# Designing a minibinder for a bacterial NAD-dependent epimerase/dehydratase domain-containing protein

Target sequence: MKILVTGASSRLAQAVVAELGQEHSLRLMEGVPVTPPEKTESVQGSLLNPDDAWRAVRGMEAVIHTGEPPPDLPEGGLARDQALLDLATRGTHNLFKAAVEAGVRRLLYAGALAVFSPYPDDVYISELWKPLPTPEMGEMSRYLGEQVCREFARDYTVTATSLRLGKLTLEEEVAGQTPDLMWLDLRDAAQAFRCALGRDNGRDVSWTRRWAVCHVGADIPNPKYLTSQALTNMGYKPAHNFRANWTKQTTKMSP

Starting binder: MSRYRFPRRGNSTPTERFLADILEATLDEVEEELENVDPEENPEGYEKLKATRRAIESFLEALA

Backbone model:
């Protein structure tokens, strides 16, 4: 399959390229120059420019929109917040509009499980729960980008999928730390995108079947976040579940 | 509250109107949260909420 991956300088995009690059033909997009792997093409451009979005999507069969900002944004303040908001809303819109006009039928978005962080710890949150907007612009931008993605399932005959990813890390990088219910290994996040590419519901008359949301986490007994739907319904089998961190937590009481 | 400062343009697309509706609802929630945060006890959270409000307002103005 011919697949566009956005945010190509990000760790998430790099993990996706490593997972999909042997079986699929990838095109990478980023706002700054990147060095693509051998036999992989790249497009430098901004999603805020509709012509750049068109150049990126033409000839593609699927889009994996990581929602990762380019590395050259302001480091903080209002200017960074405005750039994140603009990329998440107008940027996502420009990308997916160009994609559907180019005949792309599979739209995949990197949502965030963190949109549920305002909920108290004594509830059990499924994909049917309403996300809450948060004051943190990184999480707010993911909430808003997901809403844009859903709109394309309503308006167009496309399969649109939001993978609400946990907190992205590598199992090796958090060795010895107190475990976190949201941890998700980058390699397993990439596998979840590979599994989600199998969805092909774009011709369904009901937009609610063209649209899917899936919580993606490690395979742990999670008391707050229901993440088991990906295991049972998507063929997702995470290999990096932070077992050393969780086993140490549950087998020893350390002061 | 958004109805006071962010009228929809007559030539707005359905997607632009949908984004504005989401952003106005989000702005209302941020403003409600600002009323509940004690700026003396949580000055960083208060400043982040104000920054988020300003960014949403600026984007709504661009859509108006």
């Amino acid at each position: 399959m011919k697949i566009l991956v956005t945010g190509a300088s990000s760790r998430l995009a790099q993990a996706v390229v490593a997972e999909l690059g042997q079986e699929h033909s990838l095109r990478l997009m980023e706002g700054v120059p990147v060095t693509p792997p051998e036999k992989t093409e790249s497009v430098q451009g901004s999603l805020l420019n509709p012509d750049d979005a068109w150049r990126a999507v033409r000839g593609m069969e699927a889009v994996i929109h990581t929602g990762e900002p380019p590395p050259d944004l302001p480091e903080g303040g209002l200017a960074r917040d405005q750039a994140l908001l603009d990329l998440a809303t107008r940027g996502t819109h420009n990308l997916f509009k160009a994609a559907v006009e180019a005949g792309v039928r599979r739209l995949l978005y990197a949502g965030a499980l963190a949109v549920f962080s305002p909920y108290p710890d004594d509830v059990y949150i499924s994909e049917l729960w309403k996300p809450l907007p948060t004051p943190e612009m990184g999480e707010m931008s993911r909430y808003l980008g997901e809403q844009v993605c859903r709109e394309f399932a309503r308006d167009y005959t496309v399969t649109a999928t939001s993978l609400r990813l946990g907190k992205l890390t590598l199992e090796e990088e958090v060795a010895g730390q107190t475990p976190d219910l949201m941890w998700l290994d980058l390699r397993d996040a990439a596998q979840a995108f590979r599994c989600a590419l199998g969805r092909d519901n774009g011709r369904d008359v009901s937009w609610t079947r063209r649209w899917a949301v899936c919580h993606v986490g490690a395979d742990i007994p999670n008391p707050k976040y229901l993440t088991s739907q990906a295991l049972t319904n998507m063929g997702y089998k995470p290999a990096h579940n932070f077992r050393a961190n969780w086993t140490k937590q549950t087998t020893k009481m350390s002061p | 509250m958004s109805r006071y400062r962010f009228p929809r343009r007559g030539n707005s697309t359905p997607t632009e109107r949908f984004l504005a509706d989401i952003l106005e609802a989000t702005l209302d929630e941020v403003e409600e949260e600002l009323e509940n945060v004690d700026p003396e006890e949580n000055p960083e959270g208060y400043e982040k909420l104000k920054a988020t409000r300003r960014a949403i307002e600026s984007f709504l103005e661009a859509l108006a």

All structures and binding outcomes here are computed, not measured.

## The binder's helices near the target's L85 and M140

What happens when the binder takes L19→Q, L23→I and I56→Y together? By the model, this mutant is less likely to bind. In the starting design, first-helix L19 rests against the target's T89, while L23 and second-helix I56 only graze its L85. The mutant has no reliable pose. Making a hydrophobic contact polar could hurt, but so could either other substitution.

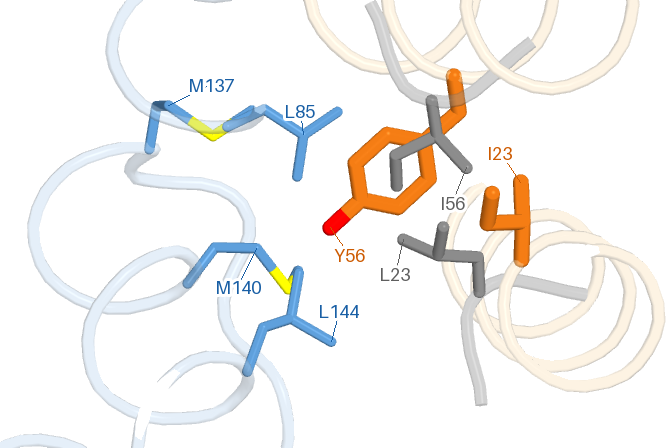
I56→Y and L23→I overlaid on the earlier pose near L85, M137, M140 and L144, with old side chains gray, new ones orange and target residues blue. Throughout, dashed lines are the polar contacts of just the one model drawn; the text counts only contacts that most of the models share.

How does T52→I fare alone? The predicted chance of binding drops, so the starting sequence remains the working design. T52, on the binder's second helix, lies against the target's M137 and M140. Isoleucine would seem to suit methionines, yet the model cannot place this mutant with confidence, and the contacts do not say why.

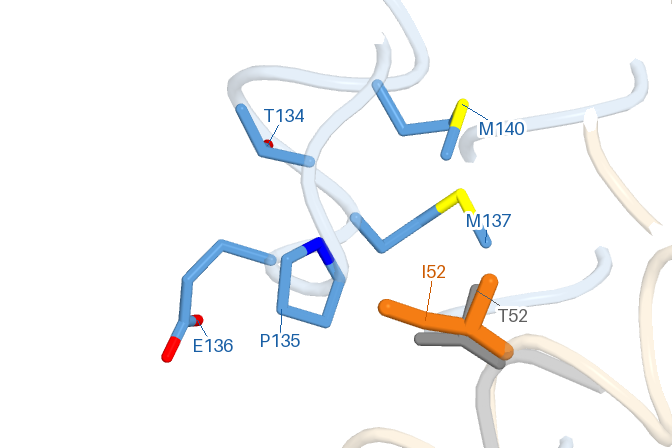
T52→I overlaid on the earlier pose, near the target's P135, M137 and M140.

What if T52→I comes with T26→I and A62→D? The model finds this mutant far more likely to bind, and it becomes the working design. Position 26, on the first helix, trades the target's M140 for Y143 and L144. I52 keeps both methionines and adds L85 and P135. Where A62 had no steady partner, D62 forms a salt bridge with the target's R90.

The pose shifts too: the binder's T15 leaves H93 for E151, hydrogen-bonding to its backbone, and P14 meets D155, while F18 loses E151 and L19 loses T89. Broader hydrophobic packing and a new charge pair plausibly work together. T52→I was not enough alone, but no single substitution can claim the gain.

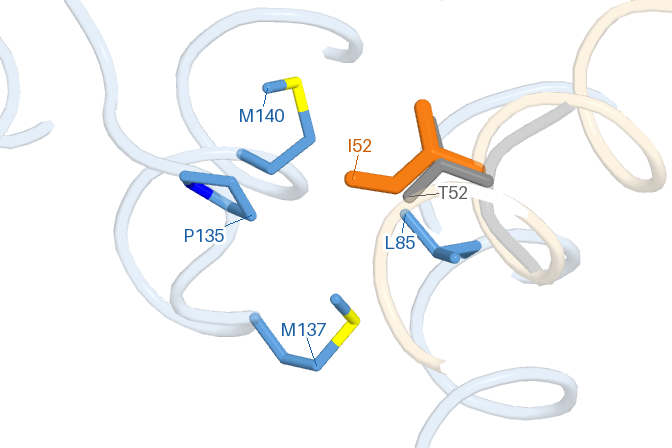
T52→I with the old binder overlaid on the new pose, beside the target's L85, P135, M137 and M140.

## Around the target's R90, H93 and P135

What do E16→D, L49→E and D62→M do as a set? They leave the binder far less likely to bind in the model, with no dependable pose. In the working design, first-helix E16 touches the target's H93 and pairs with K97, L49 sits against P135, and D62 pairs with R90. The mutant shortens one acid, puts charge on a hydrophobic contact and removes another acid, and these effects cannot be separated here.

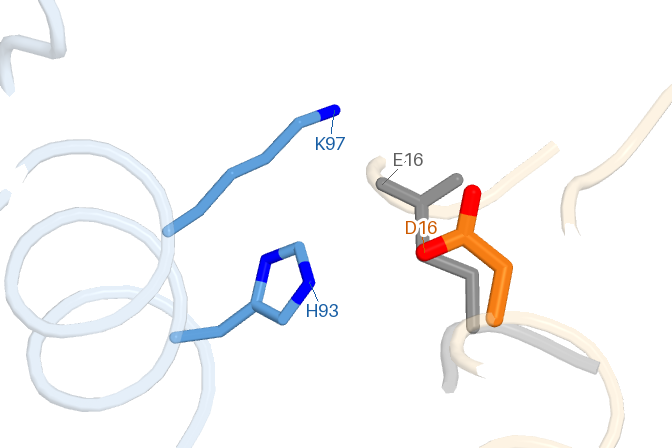
E16→D overlaid on the earlier pose, near the target's H93 and K97.

Can the second helix take F59→D? Binding becomes much less likely, the model predicts, and no convincing pose emerges. The binder's F59 spreads its ring across the target's T89, R90 and H93. Aspartate might in principle pair with R90, but it probably covers too little surface to replace the ring.

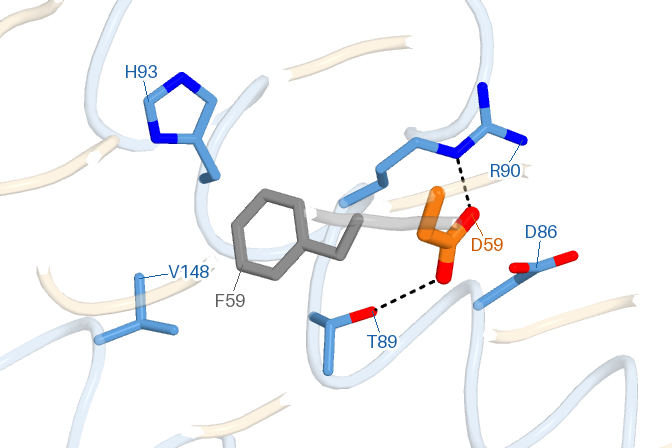
F59→D beside the target's D86, T89, R90, H93 and V148.

And K48→L, earlier on that helix? This mutant is also far less likely to bind, by the model, and its placement is uncertain. The binder's K48 does two jobs: its carbon chain lies along the target's P135 and M137, and its charged tip pairs with D81. Leucine offers hydrophobic surface but cannot make that salt bridge, a likely reason for the loss.

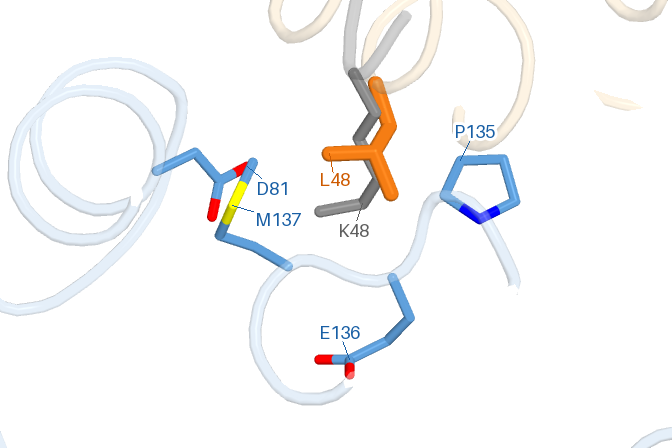
K48→L beside the target's D81, P135, E136 and M137.

Where do E16→Q, E47→D and D62→N lead? The modelled likelihood of binding falls sharply, and the working design stays. No trustworthy pose is found. The binder's E47 only brushes the target's L78, whereas E16 and D62 pair with K97 and R90. Amides keep the shape of those acids without their charge, so lost salt bridges are a reasonable suspect, though neither is tested alone.

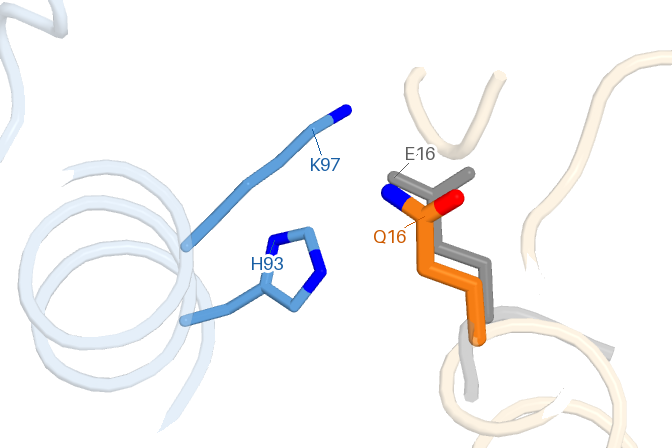
E16→Q overlaid on the earlier pose, near the target's H93 and K97.

## The middle of the second helix

Does I56→L make a difference? Yes, the model rates this mutant more likely to bind, and it is carried forward. The binder's I56 had no steady target contact, but L56 nestles against the target's L144, although T15 loses touch with D155. Leucine branches one carbon farther from the backbone than isoleucine, which may let it reach L144, and it generally suits helices better.

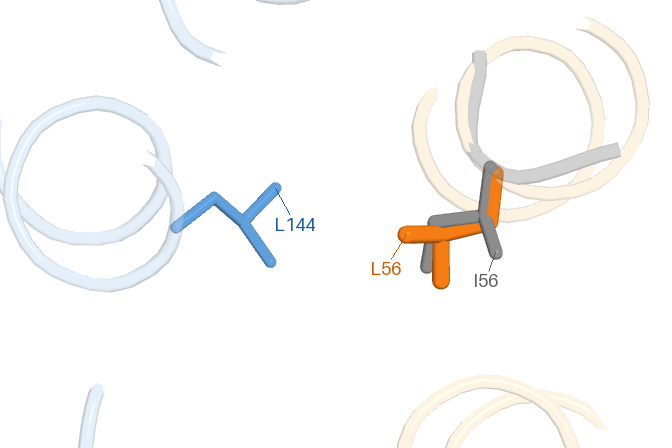
I56→L beside the target's L144.

What about R54→Y? The mutant is about as likely to bind as before, by the model, and is not kept. The binder's R54 skims the target's L78 and Q82, and tyrosine skims only Q82. Elsewhere, the binder's I22 picks up Q147. Position 54 seems too peripheral for this swap to matter.

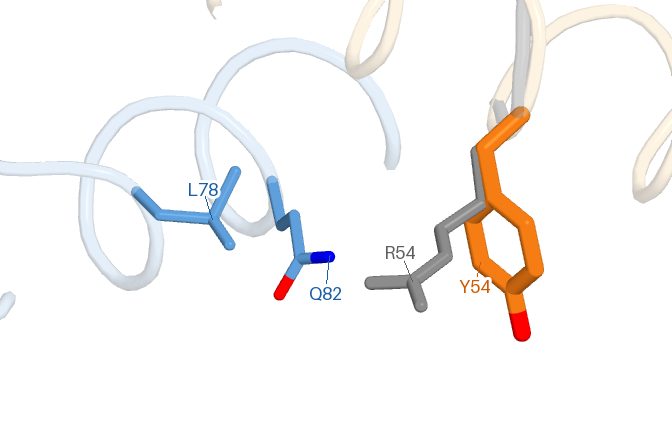
R54→Y beside the target's L78 and Q82.

How do A51→H, L56→M and L63→F work in combination? The prediction is a binder far less likely to bind. A51 only grazed the target's L78, Q82 and L85, whereas H51 presses on G77. M56 gives up L144 and hardly reaches L85, and position 63 moves from H93 to R90.

In the shifted pose, the binder's I22, L23 and I26 gain contacts, but P14, T15 and E16 lose theirs with D155, F152 and H93. The added bulk may tilt the binder, though no one substitution can be blamed.

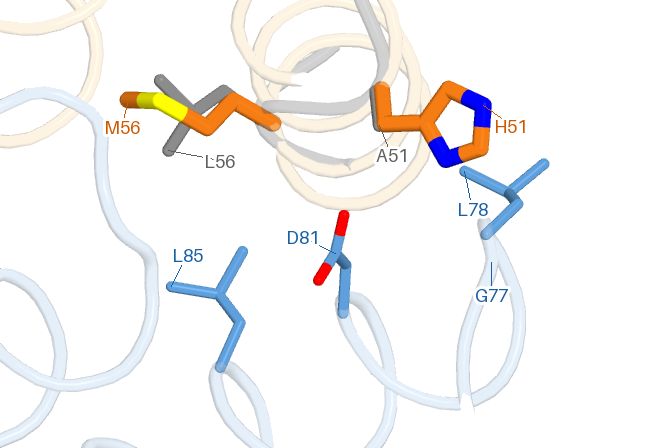
A51→H and L56→M with the old binder overlaid on the new pose, near the target's G77, L78, D81 and L85.

## The flanks and centre of the interface

What does E16→W do on the first helix? According to the model, it makes binding far less likely. The binder's E16 touched H93 and paired with K97, while tryptophan lies across the target's T89, R90 and H93. The salt bridge goes, the pose shifts, and the binder's P14 loses D155 as T15 loses E151 and F152. The large ring appears to win its own contacts at its neighbours' expense.

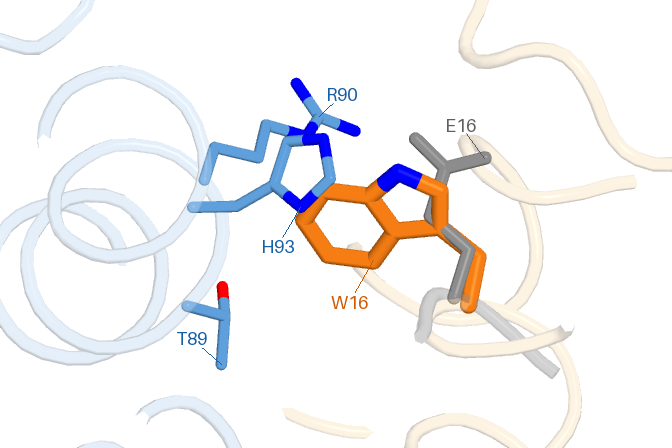
E16→W with the old binder overlaid on the new pose, beside the target's T89, R90 and H93.

Is K48→R an even exchange? No, the mutant is less likely to bind, by the model. Arginine keeps the lysine's packing against the target's P135 and M137, but its salt bridge goes to E136 instead of D81. The binder's T15 also gains a backbone hydrogen bond to D155. The result suggests that the partner matters as well as the charge.

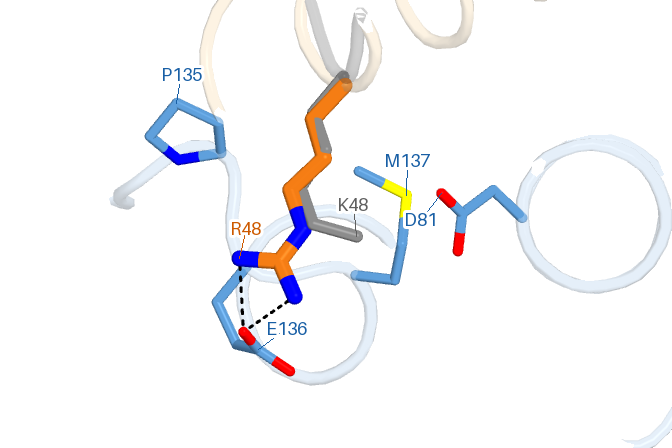
K48→R beside the target's D81, P135, E136 and M137.

What comes of P14→E, I52→L and F59→W? The computed chance of binding drops steeply, and the model settles on no firm pose. P14 had rested on the target's D155, I52 among L85, P135, M137 and M140, and F59 across T89, R90 and H93. Glutamate could repel D155, and the other two substitutions reshape extensive contacts, so any of them may contribute.

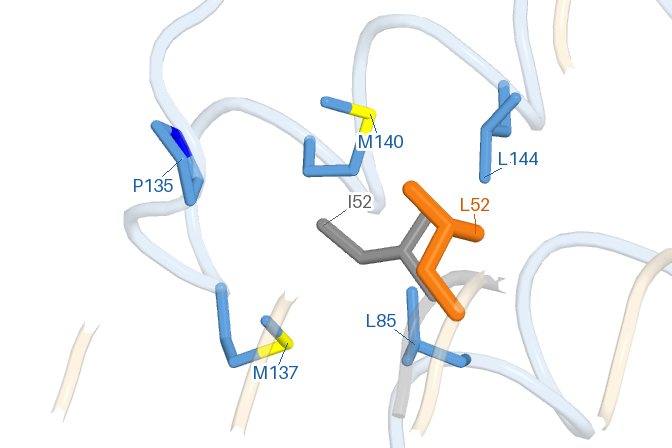
I52→L overlaid on the earlier pose, among the target's L85, P135, M137, M140 and L144.

How does the binder respond to K48→M? It becomes far less likely to bind in the prediction. Methionine still lies along the target's P135 and M137, but the salt bridge to D81 is gone, and the binder's I26 loses Y143. Leucine, arginine and methionine all fall short of lysine, the uncharged pair by the most, which points to a need for positive charge directed at D81.

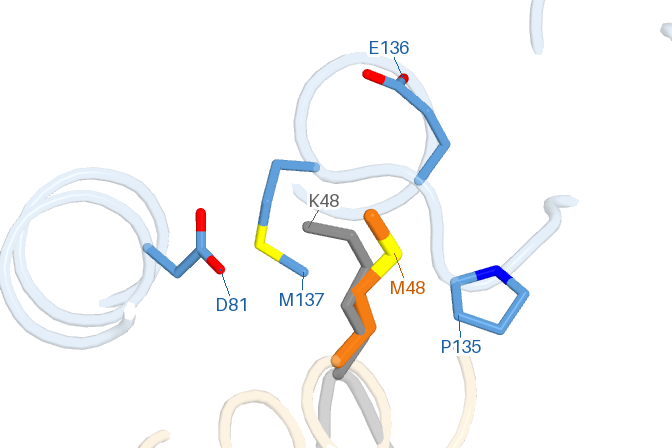
K48→M beside the target's D81, P135, E136 and M137.

What is the effect of L56→F? The model judges binding much less likely and offers no reliable pose. The binder's L56 fits against the target's L144, and a rigid aromatic ring may be too big for that space. The earlier tyrosine mutant agrees with this reading, although it carried other substitutions.

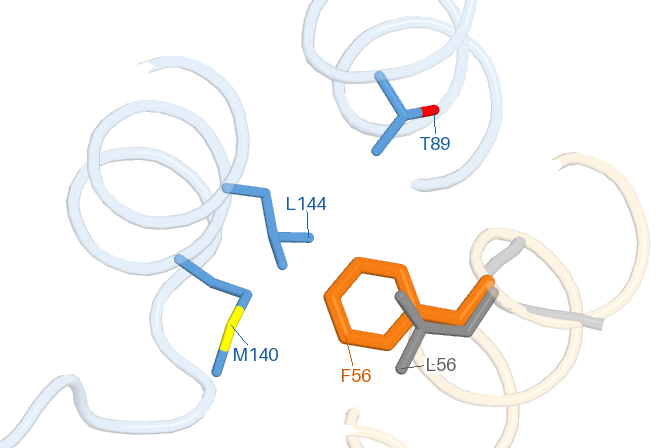
L56→F overlaid on the earlier pose, near the target's T89, M140 and L144.

What does E16→D do by itself? This mutant is more likely to bind, by the model, and becomes the working design. The shorter acid hydrogen-bonds to the target's H93, replacing glutamate's packing there and its salt bridge to K97. The binder's I22 also loses E151. A well-placed hydrogen bond seems to outweigh the K97 pairing. In hindsight, the earlier mutant containing E16→D probably suffered from L49→E, D62→M or both.

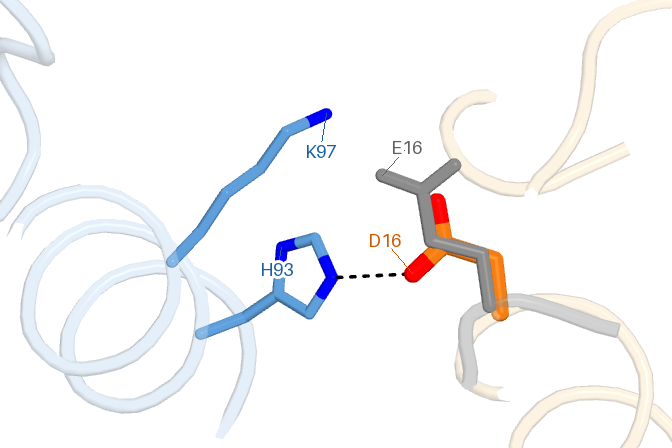
E16→D beside the target's H93 and K97.

## The whole interface

The best design carries E16→D, T26→I, T52→I, I56→L and A62→D. By the model, it is far more likely to bind than the starting design, and its interface is confidently predicted.

Final binder: MSRYRFPRRGNSTPTDRFLADILEAILDEVEEELENVDPEENPEGYEKLKAIRRALESFLEDLA

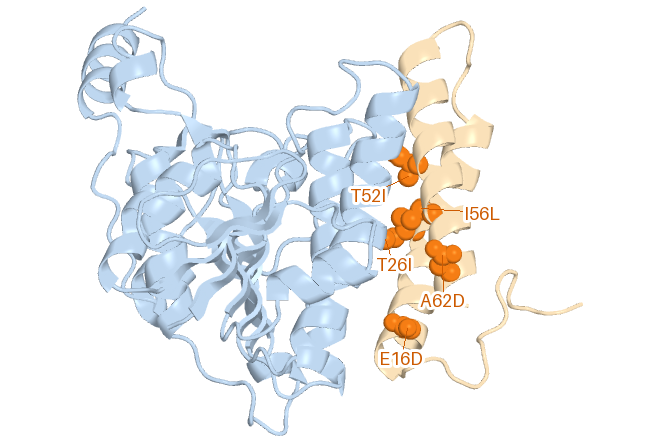
The final complex, with the target pale blue, the binder pale orange and side chains that differ from the start as orange spheres.

The predictions favor a hydrophobic centre of medium-sized aliphatic side chains: the binder's I26 on the target's Y143 and L144, I52 among L85, P135, M137 and M140, and L56 on L144. The support for I26 and I52 comes only in combination with D62. Nearby, the binder's F59 supplies a ring across T89, R90 and H93.

Around that centre, they favor specific polar partners: lysine at binder position 48 for the target's D81, aspartate at 16 for H93 and, less directly tested, aspartate at 62 for R90. The binder's P14 and T15 hold the start of the first helix against D155, E151 and F152, while position 54 tolerates tyrosine.

The predictions argue against uncharged residues or arginine at 48, aspartate at 59, and bulky rings at 16 or 56, where extra size seems to disturb the fit.